A minibinder for a bacterial XRE-family transcriptional regulator

The target was a bacterial transcriptional regulator of the XRE family, or possibly one domain of it. Its binding site combined hydrophobic side chains, mostly on helices, with a pair of glutamates and a loop whose backbone was available for hydrogen bonding.

Target sequence: MITKEFGQRIKILRNGLGISQEKFALSIDMDRTYYASVESGKRNISIKNIEKIANGLGITLEELFKGL

Starting sequence of the 91-residue minibinder: SFGERVLGKENYEEAKKRFKAMMAVLDPEEAEKLREYYSGKPGKALSVDKAFDAVLEKFIKENPGKAKTFPQFLNLFLTWVVREVKIVDNQ

Nothing was measured at the bench; all structures and effects on binding were computed predictions.

In the starting model, the end of binder helix 2 placed Val25 against target Ile2, Phe6 and Phe65. The following loop and the start of helix 3 ran along target Asn44 to Ile47, while binder helix 5 covered target Ile47, Ile50, Glu51 and Thr60 to Glu62. Each mutant was made from the best design so far and compared with it.

The T79N mutant behaved as an improved binder in the prediction. On binder helix 5, Thr79 had only grazed target Glu51 and Leu61, whereas asparagine settled against Leu61. Elsewhere, binder Val25 gained target Ile45, binder Leu26 gained target Ser46, and binder Asn75 added a hydrogen bond to the backbone of target Glu62. The benefit may therefore have come from better seating of the whole interface. T79N was carried forward.

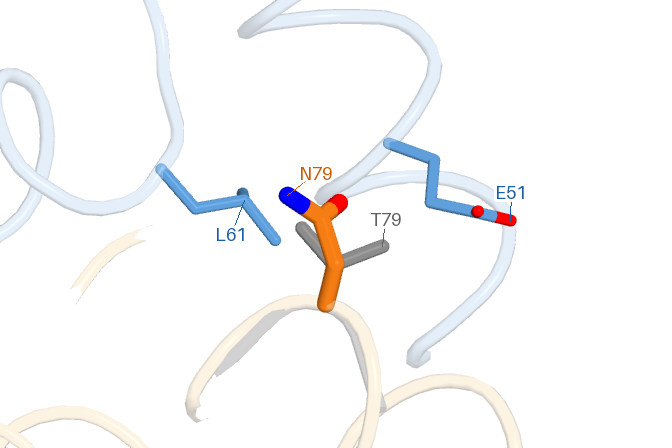
T79N beside target Glu51 and Leu61, with the old side chain in gray, the new one in orange and target residues in blue. In every panel, a dashed line is a polar contact in that particular model; only those that persist from model to model count as bonds in the text.

When A24L was introduced, the modelled complex was about as tight as before. Either residue at this helix 2 position touched target Ile2 and hydrogen-bonded through its backbone to target Asn44. The larger side chain found no new partner, and alanine stayed.

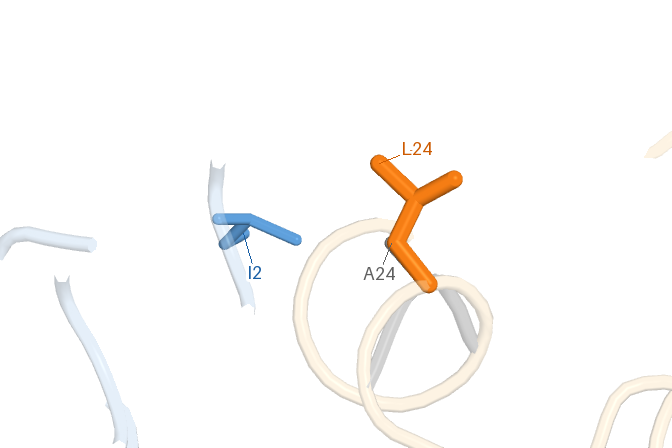
A24L beside target Ile2.

For V25R with L78V, the computed verdict was strongly detrimental. Binder Arg25 kept its backbone hydrogen bonds, reached target Leu68 and bonded to the backbone of target Ile2, but lost its packing against Ile45. On binder helix 5, Val78 retained target Leu61 and added Glu62. Placing a charge among hydrophobic residues was a plausible cost, although the two replacements were not separated. Both were dropped.

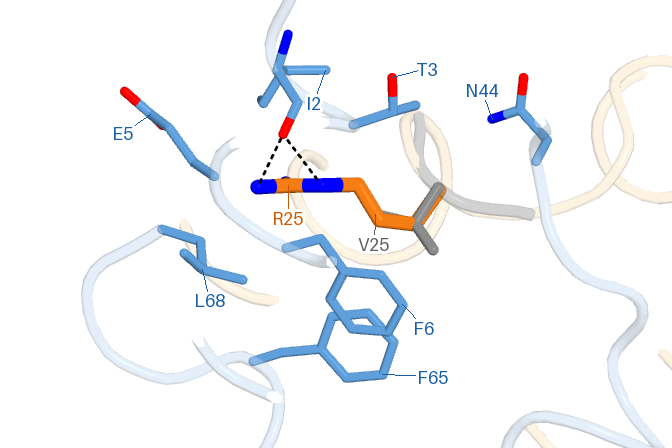
V25R among target Ile2, Phe6, Asn44, Phe65 and Leu68.

P71Q moved predicted binding in neither direction. Glutamine on binder helix 5 made fuller contact with target Glu62 than proline had, but this apparently added little, and it was not kept.

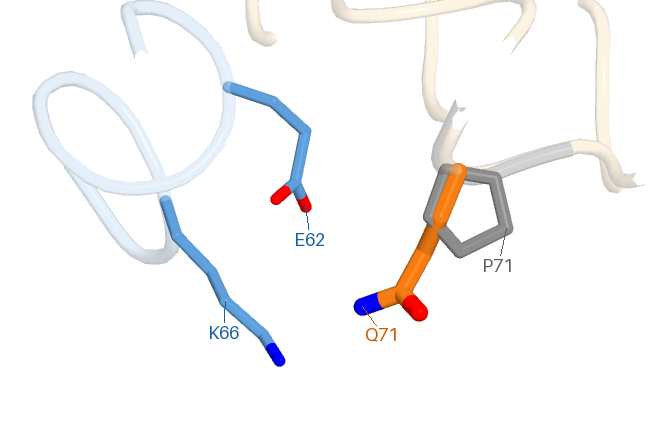
P71Q near target Glu62 and Lys66.

V25Q hurt predicted binding badly. The binder's backbone hydrogen bonds to target Asn44 and Ile45 survived, but the side chain gave up target Ile2 and Phe65 while picking up Thr3. Even an uncharged polar group thus seemed a poor substitute for compact, nonpolar valine in this patch, and Val25 stayed.

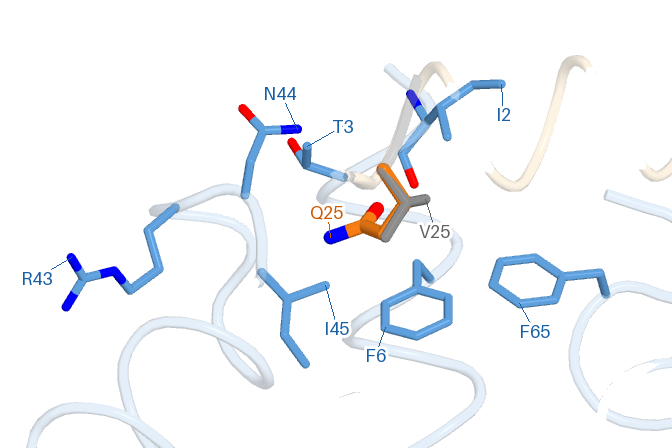
V25Q among target Ile2, Thr3, Phe6, Asn44, Ile45 and Phe65.

L74R had essentially no effect on computed binding. Arginine on binder helix 5 lay against target Glu62, as leucine had, without forming the salt bridge their charges might suggest. Binder Arg18 meanwhile lost target Phe65 and its hydrogen bond to the Glu62 backbone, and binder Val82 gained target Leu61. The replacement was set aside.

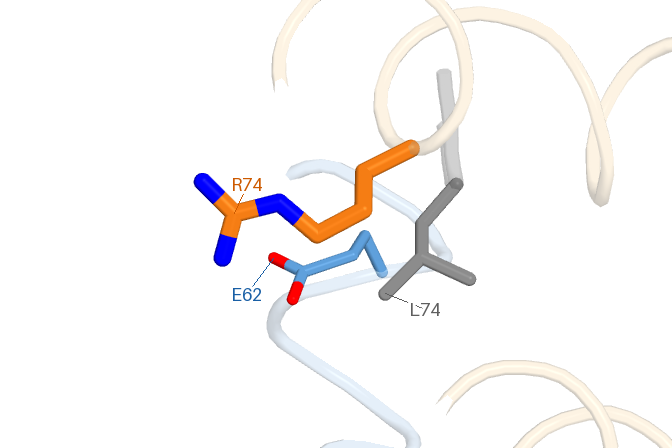
L74R beside target Glu62.

The mutant carrying M22L and D27E was predicted to bind about as well as the best design so far. Leucine on binder helix 2 preserved methionine's contact with target Phe65. In the binder loop, Glu27 kept the backbone hydrogen bond to target Ile45, lay along Asn44 to Ser46 and formed a salt bridge with target Arg43. Exposed ion pairs often barely repay the cost of shedding water, which may explain why the added contacts brought no gain. Neither replacement was retained.

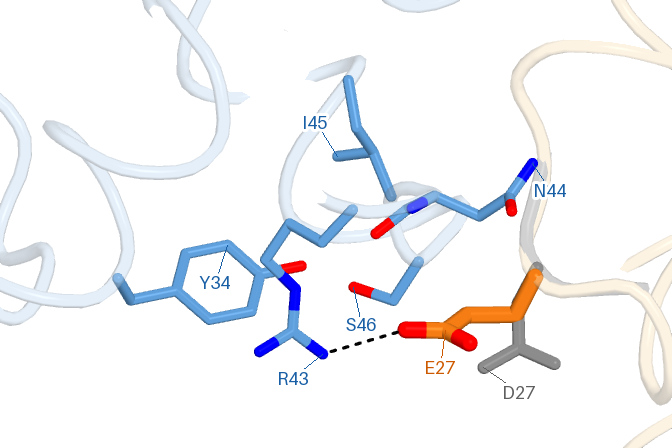
D27E with target Tyr34, Arg43, Asn44, Ile45 and Ser46.

When E30Q and N75D were introduced together, the predicted complex was tighter. Both positions kept their partners. Gln30, on binder helix 3, touched target Ser46 and Ile47 and bonded to the Ile47 backbone. Asp75, on binder helix 5, touched target Thr60 and Glu62 and bonded to the backbone of Leu61 and Glu62. Binder Leu26 also gained target Ile50. A carboxylate may accept hydrogen bonds from backbone amides more strongly than asparagine does, but neither replacement could be credited alone. Both were carried forward alongside T79N.

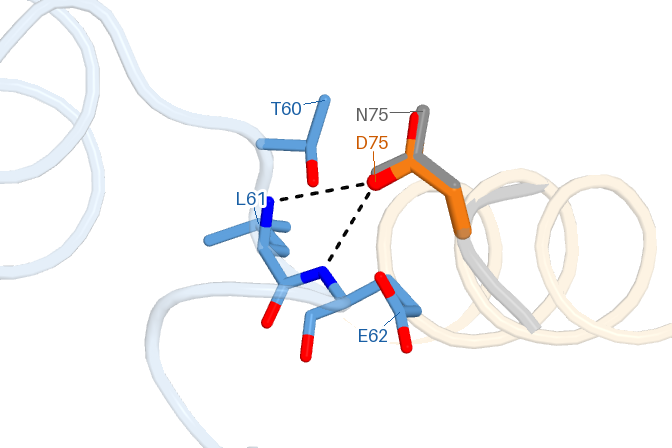
N75D beside target Thr60, Leu61 and Glu62.

The prediction for L26Y was severely detrimental. In the binder loop, tyrosine still touched target Ser46 and Ile47 but lost Ile50 and the backbone hydrogen bond to target Asn44. Binder Gln30 also lost its hold on target Ser46 and Ile47, suggesting that the bulky ring disturbed its neighbors. Leu26 was retained.

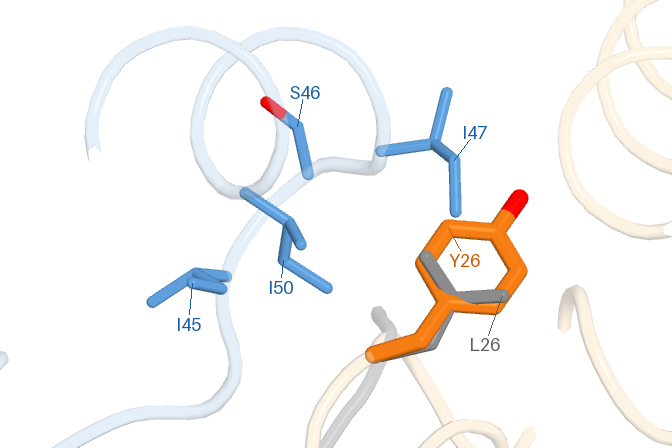
L26Y among target Ile45, Ser46, Ile47 and Ile50.

With K17R, predicted binding stayed level. Neither lysine nor arginine at this helix 2 position made lasting contact with the target, and the replacement was not adopted.

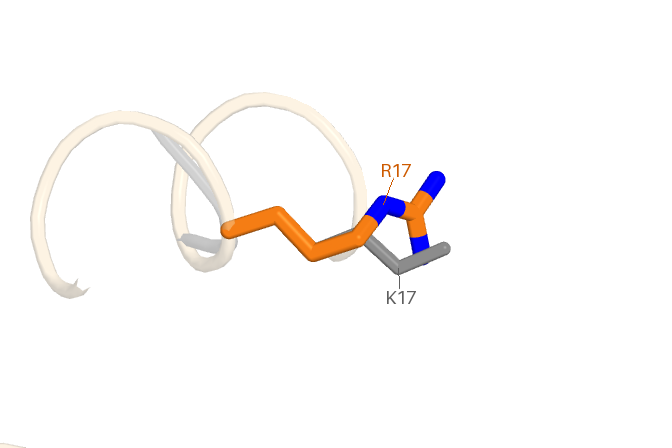
K17R, with no target residue close enough to draw.

Combining K17R with E32K neither helped nor hurt modelled binding. Position 32, on binder helix 3, also lacked a stable target partner before and after, which probably explained why a charge reversal was tolerated. The pair was left behind.

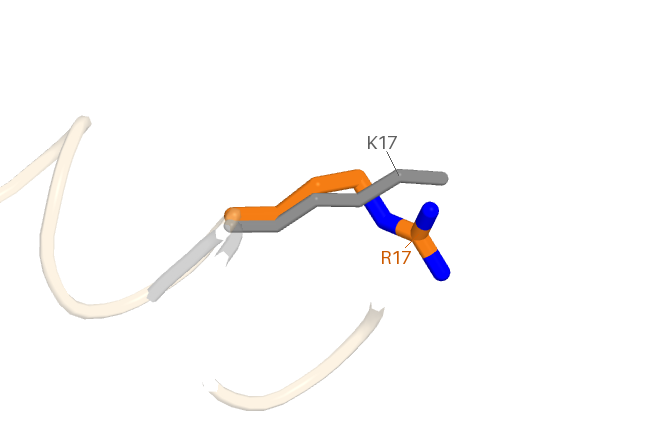
K17R in the mutant that also carried E32K, with no target residue near enough to show.

V25P with L26A was computed to be highly unfavorable. Binder Pro25 kept target Ile2 and Phe6 but no longer packed against Ile45 or Phe65, and binder Ala26 lost all of leucine's packing against target Ser46, Ile47 and Ile50. Both positions kept their backbone hydrogen bonds, so lost hydrophobic contact was a likely cause, though its division between the replacements was unknown. Both were discarded.

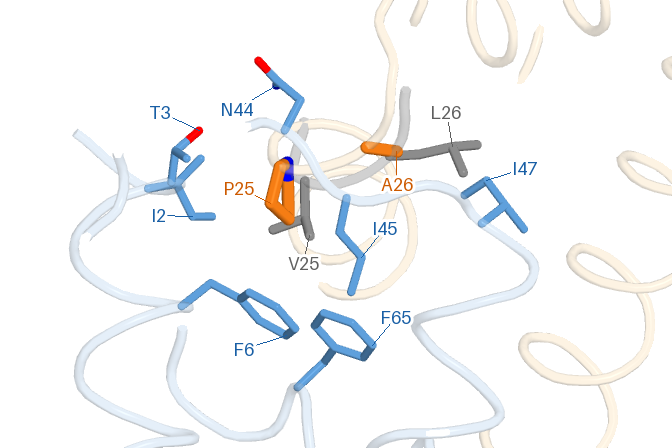
V25P and L26A among target Ile2, Phe6, Asn44, Ile45, Ile47 and Phe65.

The F73L mutant behaved in the model as an equivalent of the best design so far. Although on binder helix 5, this position did not consistently engage the target with either side chain, and phenylalanine remained.

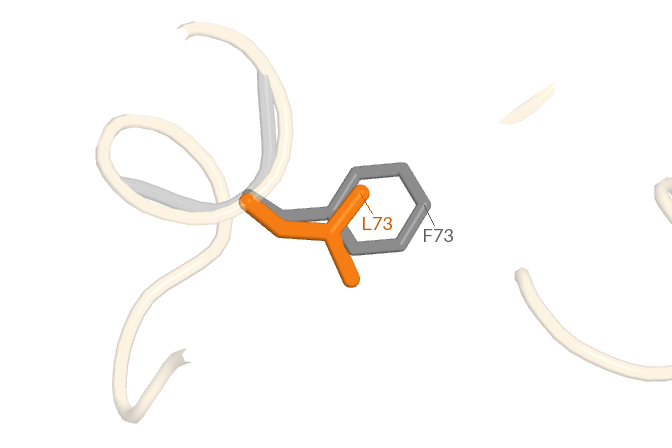
F73L, with no target residue within drawing range.

When M22Y and L74I were introduced, the complex was predicted to be weaker. Binder Tyr22 kept target Phe65 and extended to Ile47 and Ile50, while binder Leu26 lost target Ser46 and Ile50. Binder Ile74 simply maintained the contact with target Glu62. The tyrosine may have competed with Leu26 for the same surface, but it was not tested alone. Neither replacement was kept.

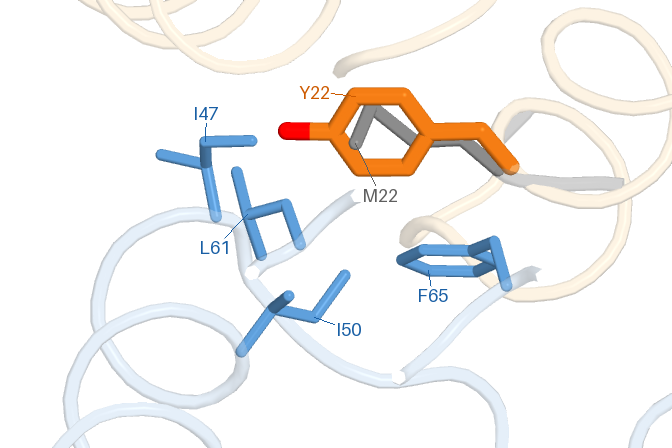
M22Y among target Ile47, Ile50, Leu61 and Phe65.

For W80F, the computed verdict was inconsequential. Neither aromatic residue at this helix 5 position had a persistent target contact, and tryptophan stayed.

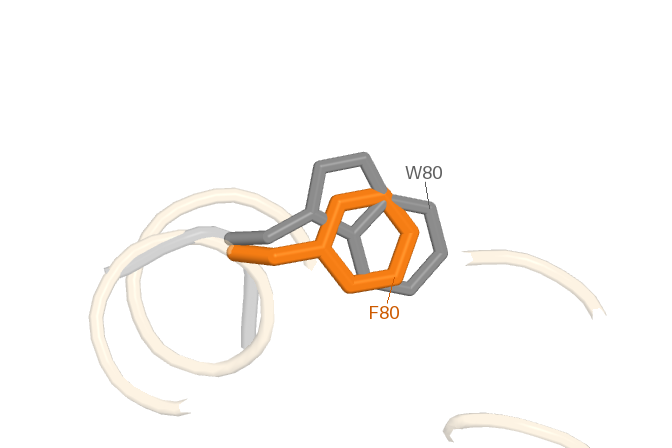
W80F, with no target residue close enough to appear.

L26F sent predicted binding sharply downward. Phenylalanine retained target Ile47, Ile50 and the backbone hydrogen bond to Asn44, but both it and binder Gln30 lost target Ser46, and binder Val25 lost target Ile2. Since tyrosine had fared similarly, the trouble probably lay in the size and shape of the ring more than in a hydroxyl group. The replacement was rejected.

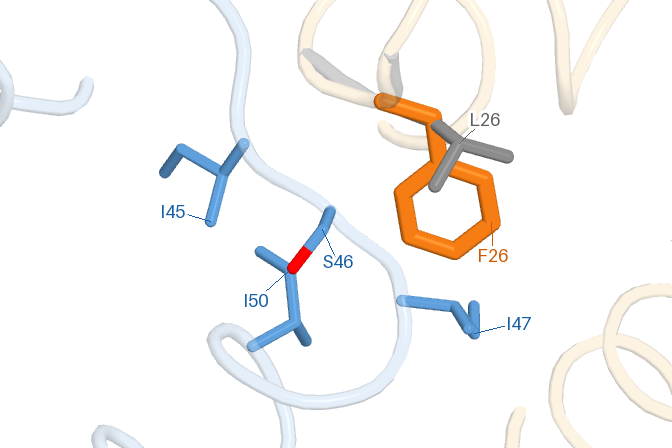
L26F among target Ile45, Ser46, Ile47 and Ile50.

The best design overall carried E30Q, N75D and T79N. It was predicted to bind better than the starting design, and its interface was modelled with confidence.

Final sequence: SFGERVLGKENYEEAKKRFKAMMAVLDPEQAEKLREYYSGKPGKALSVDKAFDAVLEKFIKENPGKAKTFPQFLDLFLNWVVREVKIVDNQ

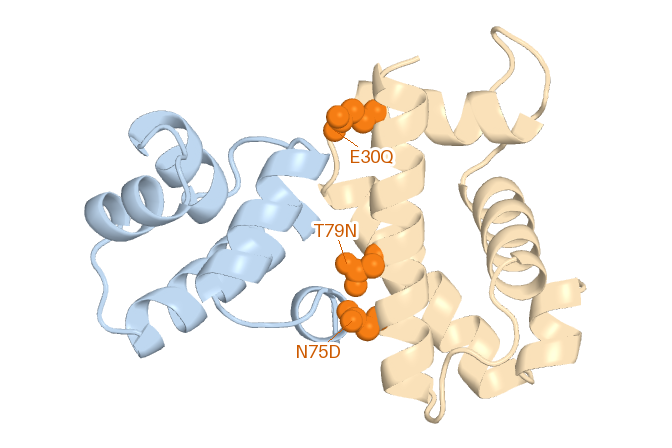
The final complex, with the target in pale blue, the binder in pale orange and the side chains changed by E30Q, N75D and T79N as orange spheres.

For this target, the predictions favored closely fitting aliphatic side chains where binder helix 2 turned into the loop: valine at 25 against target Ile2, Phe6, Ile45 and Phe65, and leucine at 26 against target Ser46, Ile47 and Ile50. Around them, the backbone of binder residues 24 to 27 hydrogen-bonded to target Asn44 and Ile45, and methionine or leucine at binder position 22 covered target Phe65.

Along binder helix 5, they favored asparagine at 79 beside target Leu61, and aspartate at 75 against the backbone of target Leu61 and Glu62, the latter tested only together with glutamine at 30. The final model also placed binder Leu78 on target Leu61 and binder Val82 and Val85 on target Ile47, with salt bridges from binder Arg18 and Lys86 to target Glu62 and Glu51, respectively, though none of these was probed individually.

The predictions argued against a polar residue at binder position 25 or an aromatic ring at 26 and, less certainly because they came in pairs, against arginine or proline at 25, alanine at 26 and tyrosine at 22. Extra polar contacts from positions 27 and 71, like replacements away from the interface, offered no predicted advantage.